# A helical minibinder against a short-chain dehydrogenase

The binder covers a largely nonpolar patch on a short-chain dehydrogenase from Actinomycetes. A loop carrying a tryptophan between two prolines lies beside helices that present a second tryptophan, several aliphatic side chains and, at one edge, arginines.

Target sequence: MSRVSLEGQVAVVTGAARGVGELLARKLSARGAKIALVGLEPDALKQVSERLHGDSDHWYADVTDHEAMARVAAEVKERFGKVDIVVANAGVAGGGPFADSDPQVWRRVVEVNLIGSAVTARAFLPLLQESRGYLLQIASLAAITPAPMMTAYCASKAGVEAYAHCLRAEVGHQGVRVGVGYLSWTDTDMVRGADQDEVMRELRQRLPWPANKTYPLGPAVDRIVAGIERRSAHVYGQGWLRGMQGVRGYLPGLIGTVGQREMRRFAPRLQGMRTGLVGAGGSADEETKATQRS

Starting binder sequence: GIETLKAQIKTDTEIIGTLTAEYNTLTAALKEAKDRARREGASPEIKALIAALEGAIDTVMIKLFVFKALRMTHEDLLEEAERQ

Modelled complex:
């Protein structure tokens, strides 16, 4: 599909306060798009908005909150008159052995990553139908391959991929394009947070190359922007991720074998693993929930 | 057996070595093509070369992933066999 000019288009980016979302917003704005920034960090979102040279604005909302996201969609429509692009990028991670994990953290990862993606799509789909626009759902390498100690994250990102392909098939006749974005370990607060735990860091480093490498943010986001300009059904932050699609049917068996070996070697060291949320909105989400419990 | 697994691991390692050398050659060529594009402008010929090199690199990266994962599997089987 030919590239579509972004000049004058309205793009909504969730998880826009940092990392992939922040840089994506900046690069879309540089190409003439008007930017609606959505997330859980209102001060950071305001700063991102103020640093954009083009037209932009920001909204505080939890992507899992149906009423809040419906309100955001209405307000974005009022502010900019339309919505052409929605990037569902908000996400969190949590790691550690499934048996020892906090069930509430486990559930929250699925809620933010999968339910939040669907809530975002539902809120904006009527506007995308009007514009014949594009919805990009940010998944992960974790949607293609399982990994030990990542059960919630892998389940949530695999769910995002499956749901997005179902929606793509459902709405394409209305002119709405739906894409799935894939990223490996990209230099962000989420990855840096996960690497602070020695066992999680060592388990990642023992993955077969190139799956164990941390990739620079800039080139990955450049590929996402190119995918948005093409309204692509699949967007790969790193080119080799496309090749993983060709072998994905064998990965659960392979990871099962290799993962058991690695878990056996790390079993004595699994005590004390971190269990908190990490990611684009993870720290803000934990702060919000702690305040609500008070 | 144990001798078969050791031979398989040796073969895996040789294939990984060959693929690693190919990866290094391709990435050096890509860097040079991109540097030339920056100095001289990105002609259609240079853009095509960059795209071809990027595709070849992606292919080699998947092959490296597969053979490294295969070697890890053979190593696990060898450790199990040696424990008995």
């Amino acid at each position: 599909m030919s590239r579509v000019s972004l000049e004058g288009q309205v793009a909504v980016v969730t998880g826009a306060a940092r990392g992939v979302g922040e840089l994506l917003a900046r690069k879309l704005s540089a190409r003439g798009a008007k930017i609606a920034l959505v997330g859980l960090e209102p001060d950071a979102l305001k700063q991102v908005s103020e640093r954009l040279h083009g037209d932009s604005d920001h909204w505080y909302a939890d992507v899992t909150d149906h009423e809040a996201m419906a309100r955001v969609a209405a307000e974005v429509k009022e502010r900019f008159g339309k919505v052409d692009i929605v990037v569902a990028n908000a996400g969190v991670a949590g790691g550690g052995p499934f048996a020892d994990s906090d069930p509430q953290v486990w559930r929250r990862v699925v809620e933010v990553n999968l339910i939040g993606s669907a809530v975002t799509a539902r809120a904006f789909l009527p506007l995308l139908q009007e514009s014949r626009g594009y919805l990009l759902q940010i998944a992960s390498l974790a949607a293609i391959t399982p990994a030990p100690m990542m059960t919630a994250y892998c389940a949530s990102k695999a769910g995002v991929e499956a749901y997005a392909h179902c929606l793509r098939a459902e709405v394409g006749h209305q002119g709405v394009r739906v894409g799935v974005g894939y990223l490996s370990w990209t230099d962000t607060d989420m990855v840096r947070g996960a690497d602070q735990d020695e066992v999680m860091r060592e388990l990642r480093q023992r993955l077969p190359w190139p799956a164990n490498k941390t990739y620079p943010l800039g080139p990955a986001v450049d590929r996402i922007v190119a995918g948005i300009e093409r309204r692509s059904a699949h967007v790969y932050g790193q080119g080799w991720l496309r090749g993983m699609q060709g072998v994905r049917g064998y990965l659960p068996g392979l990871i099962g074998t290799v993962g058991q070996r690695e878990m056996r070697r790390f079993a004595p060291r699994l005590q004390g693993m971190r269990t908190g949320l990490v990611g684009a909105g993870g720290s803000a989400d934990e702060e919000t929930k702690a305040t609500q419990r008070s | 057996g144990i001798e078969t697994l050791k031979a398989q691991i040796k073969t895996d390692t040789e294939i990984i070595g060959t693929l690693t050398a190919e990866y290094n050659t391709l990435t050096a060529a890509l860097k040079e093509a991109k540097d030339r594009a920056r100095r001289e402008g990105a002609s259609p010929e240079i853009k095509a070369l960059i795209a071809a090199l990027e595709g070849a690199i992606d292919t080699v990266m998947i092959k490296l992933f597969v053979f490294k994962a295969l070697r890890m599997t053979h190593e696990d089987l060898l450790e199990e066999a040696e424990r008995q």

The 84-residue binder meets this surface mainly through its second helix. Residues numbered above 200 belong to the target, and all others named here belong to the binder. Structures and outcomes are computed rather than measured: each verdict on binding reflects how a structure prediction model rates the interface. Every design is compared with the reference, the best design so far, which is initially the starting sequence.

## 1. K68W

K68W, in helix 2, ranks worse than the reference. The lysine lies against the target's loop tryptophan, W209. With tryptophan in its place, the binder cannot be positioned reliably, so crowding at the loop is only a possible explanation.

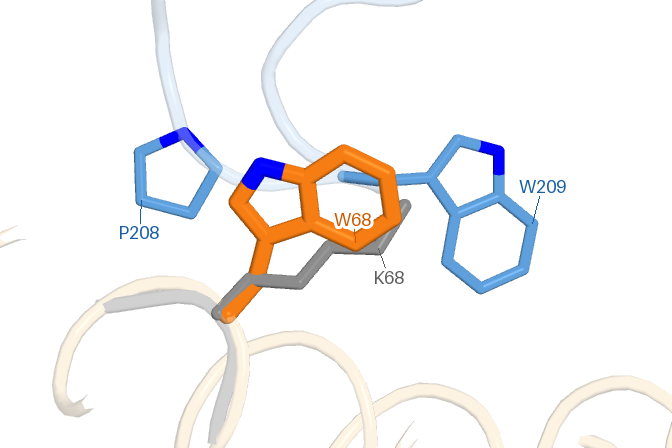
K68W near target P208 and W209, with the old side chain gray, the new one orange and target residues blue. The close-ups each come from a single predicted structure, whose polar contacts are dashed; a bond that most other predictions lack is treated as absent in the text.

## 2. M72Q

Predicted binding is weaker with M72Q. The methionine, on helix 2, touches target P208 and V258, both nonpolar. The glutamine design has no dependable pose, which leaves its contacts and the cause unknown.

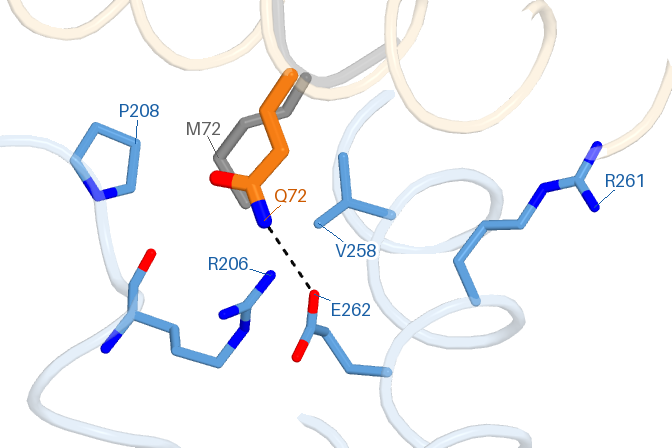
M72Q with target R206, P208, V258, R261 and E262.

## 3. Y23K

Y23K underperforms in silico. The tyrosine reaches from helix 1 to target W209. A flexible, charged lysine may be a poor substitute for a ring against tryptophan, although the mutant complex is too uncertain to show this.

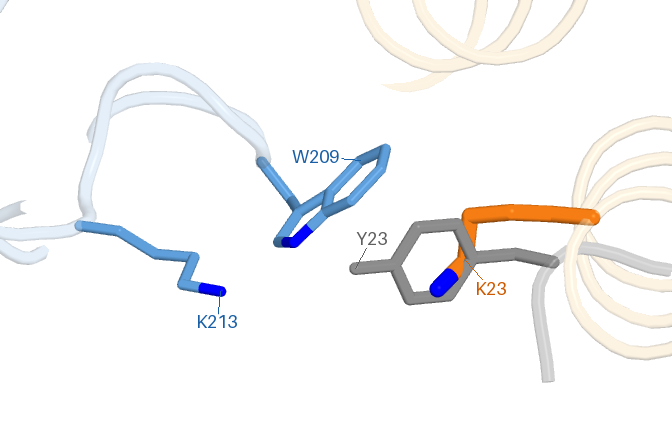
Y23K beside target W209 and K213.

## 4. D58K

With D58K, the modelled interaction gets far weaker. The helix 2 aspartate rests on target G239 and W240 and hydrogen-bonds to the W240 backbone. No trustworthy pose emerges for lysine, but its longer, positive side chain cannot accept a hydrogen bond, which may explain the loss.

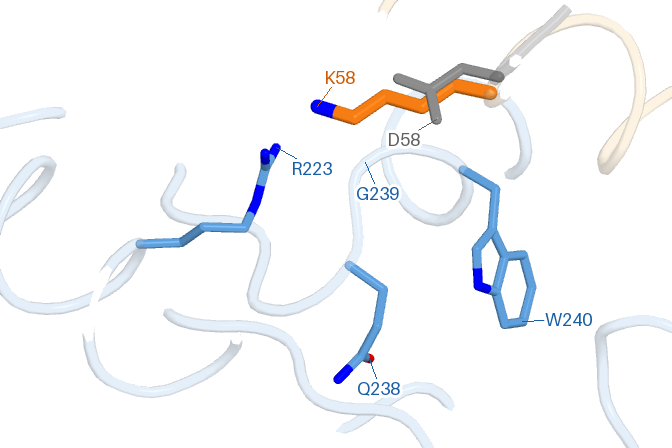
D58K laid onto the earlier design's pose, with target R223, Q238, G239 and W240.

## 5. D76A

D76A ranks far better and becomes the reference. The aspartate, late in helix 2, lies against target R261 without forming a salt bridge, whereas alanine touches both R261 and T257. Binder T73 gains packing against L254, L77 against T257 and E79 against R261, while A69 loses L254. A small, helix-favoring residue probably lets this end settle without the cost of burying a charge.

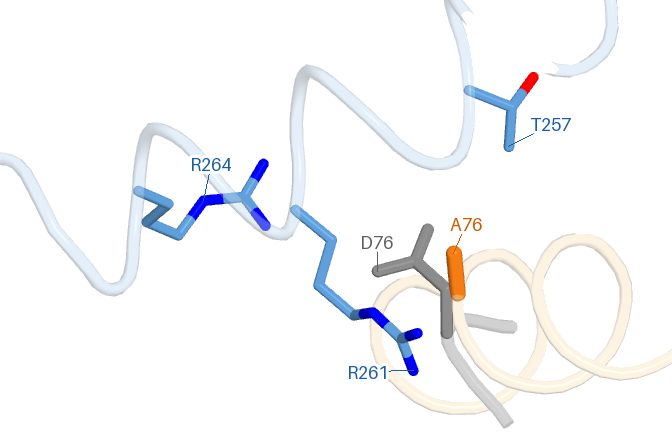
D76A with target T257, R261 and R264.

## 6. M61R

M61R is inferior by the score to the new reference. Both side chains extend from helix 2 to target W209, P210 and W240, so a change of partners does not explain the result. Placing a charge among these nonpolar rings is a plausible cost.

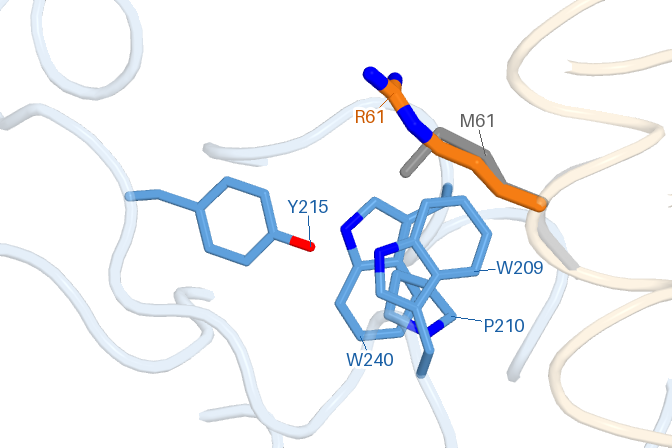
M61R among target W209, P210, Y215 and W240.

## 7. D58S

D58S weakens predicted binding. Serine only grazes target G239 and W240, and the aspartate's hydrogen bond to the backbone is gone. Although a hydroxyl can form such bonds, this side chain appears too short to reach.

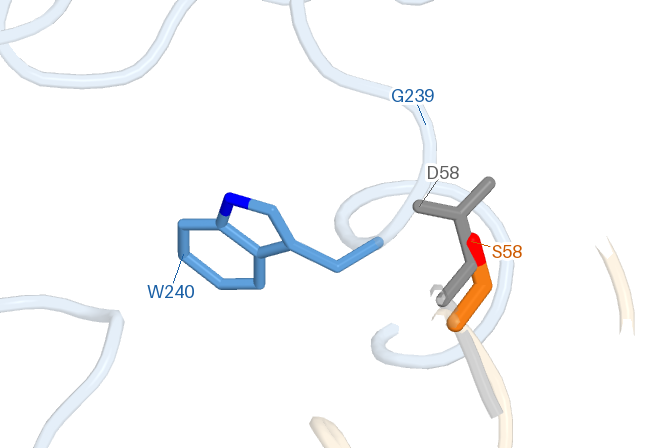
D58S beside target G239 and W240.

## 8. T73V

T73V ranks about level with the reference, and threonine stays. On helix 2, threonine touches target L254 and T257, while the similarly shaped valine touches L254 and V258. The even trade suggests that the hydroxyl matters little.

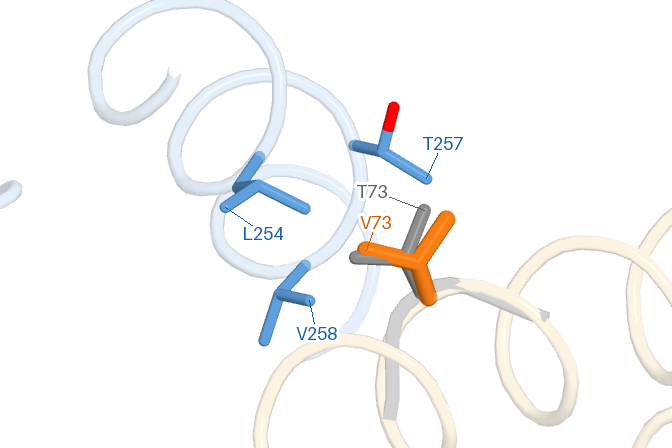
T73V with target L254, T257 and V258.

## 9. L64E

L64E leaves predicted binding essentially unchanged and is not kept. Leucine and glutamate both lean from helix 2 onto target W209. Glutamate's methylene groups may supply that contact while its charge stays in water.

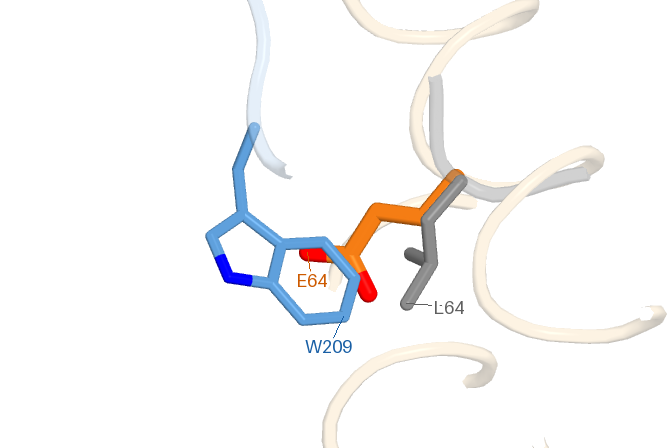
L64E next to target W209.

## 10. F65V

The F65V design underperforms in silico. Phenylalanine spans from helix 2 to the target's loop (P208, P210, A211) and helical surface (M244, L251). Valine reaches only P208, W209 and P210, and binder K68 loses its contact with W209. The large ring seems to bridge regions that valine cannot.

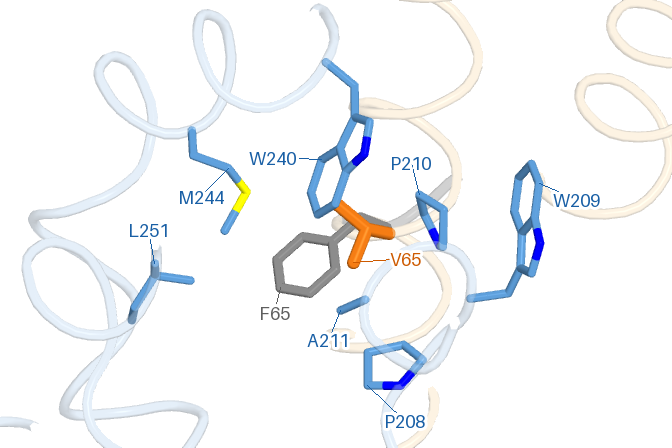
F65V with target P208, W209, P210, A211, W240, M244 and L251.

## 11. M72Y

M72Y ranks worse. Tyrosine keeps methionine's partners, target P208 and V258, so the contacts offer no clear cause. A rigid ring may fit between them less comfortably than a flexible chain.

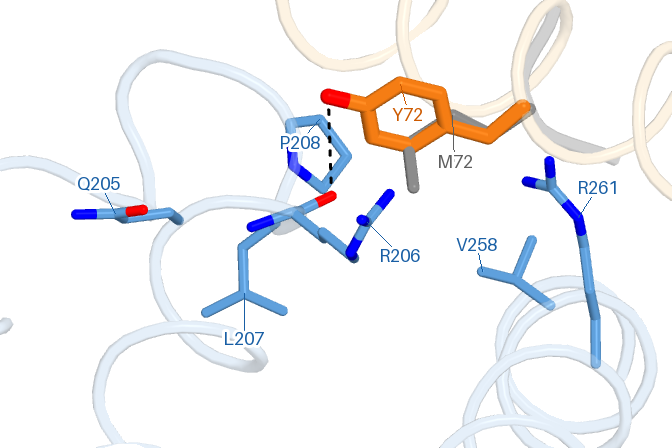
M72Y with target Q205, R206, L207, P208, V258 and R261.

## 12. D58I

The modelled interaction gets weaker with D58I. Isoleucine still lies against target G239 and W240, and binder I62 gains a contact with V247. Nonpolar packing apparently fails to compensate for the lost hydrogen bond to the W240 backbone.

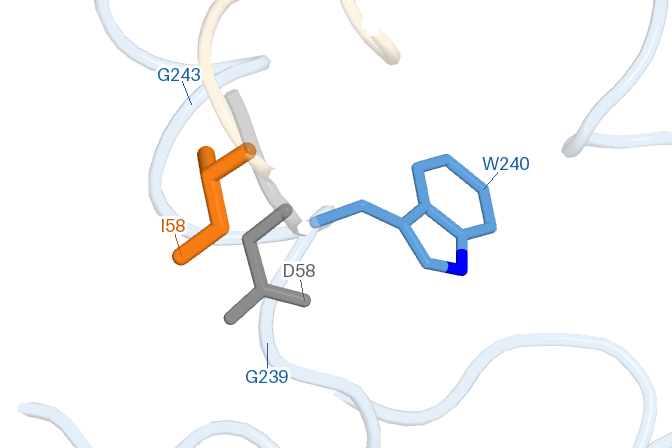
D58I near target G239, W240 and G243.

## 13. K68N

K68N is superior by the score and joins D76A in the reference. Where lysine simply rests on target W209, asparagine hydrogen-bonds to that residue's backbone and touches P208. Elsewhere, binder Y23 gains a hydrogen bond to K213, M61 reaches Y215 and F65 reaches W240. The compact amide may seat the loop more closely than either lysine or tryptophan allows.

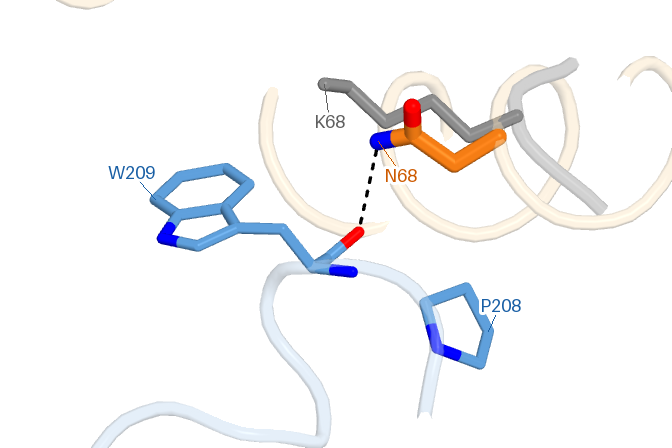
K68N beside target P208 and W209.

## 14. D58A

Against the updated reference, D58A ranks worse. Alanine preserves contact with target G239 and W240, but its methyl group cannot bond to the backbone. This again points to the aspartate's hydrogen bond as the useful feature.

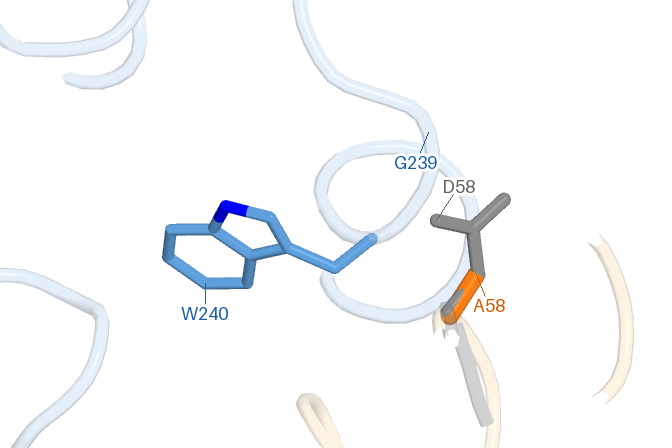
D58A with target G239 and W240.

## 15. M72Q

M72Q, now alongside D76A and K68N, ranks about the same as the reference, so methionine remains. Glutamine keeps the contacts with target P208 and V258 and adds a hydrogen bond to the R206 backbone. The same mutation ranks worse in design 2, suggesting that an interface better supported elsewhere tolerates it more readily.

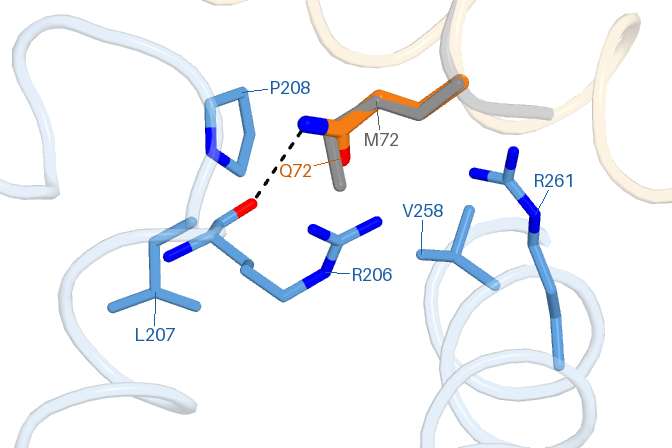
M72Q among target R206, L207, P208, V258 and R261.

## 16. D58H

Predicted binding is weaker for D58H. Histidine touches target G239 and W240 but lacks the aspartate's bond to the backbone. Binder Y23 also loses its bond to K213, M61 its contact with Y215 and F65 its contact with W240, as though the ring shifts the binder's seating.

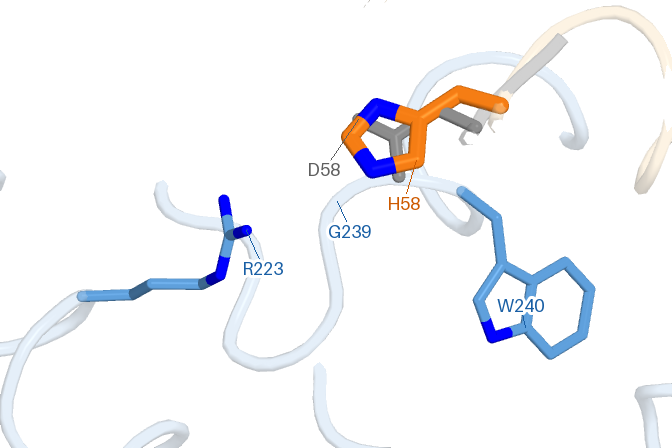
D58H near target R223, G239 and W240.

## 17. A69L

A69L outperforms the reference in silico and is kept. Alanine, on helix 2, touches only target P208, while leucine extends to L254 and I255 as well. Binder L70 also gains contact with L254, and E80 forms a salt bridge with R264. The larger side chain probably fills nonpolar space between the target's loop and helix.

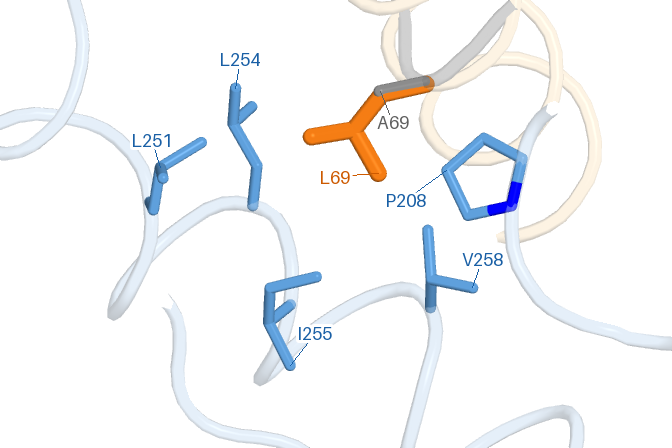
A69L with target P208, L251, L254, I255 and V258.

## What the target favors

The best design overall carries K68N, A69L and D76A. It ranks far better than the start, and its interface is predicted with confidence.

Final binder sequence: GIETLKAQIKTDTEIIGTLTAEYNTLTAALKEAKDRARREGASPEIKALIAALEGAIDTVMIKLFVFNLLRMTHEALLEEAERQ

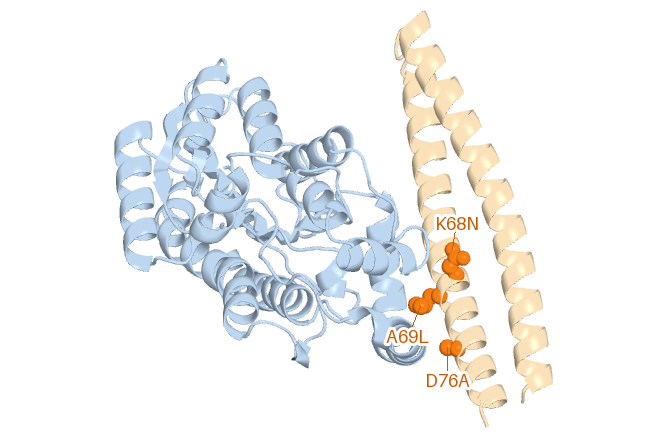
The whole final complex, with the target pale blue, the binder pale orange and side chains that differ from the start as orange spheres.

The predictions favor a helix with a nonpolar face laid across the target's P208–P210 loop and neighboring helices. On the binder, this means methionine rather than arginine at 61, a large ring rather than valine at 65, and leucine rather than alanine at 69. Tyrosine at 23 supports the loop from helix 1 and is preferred to lysine.

Short polar side chains that bond to the target's backbone complement this face: aspartate at 58 for W240 and asparagine at 68 for W209. Every replacement tried at 58 weakens predicted binding, most sharply lysine, and tryptophan is disfavored at 68. At 76, the predictions strongly prefer alanine to aspartate despite the adjacent target arginine. The modelled salt bridges come instead from binder E75 and E79 to R261, and from E80 to R264.

There is more latitude at 64, which tolerates glutamate, and at 73, which tolerates valine. At 72, the predictions favor flexible methionine, disfavor tyrosine and accept glutamine only in the improved background.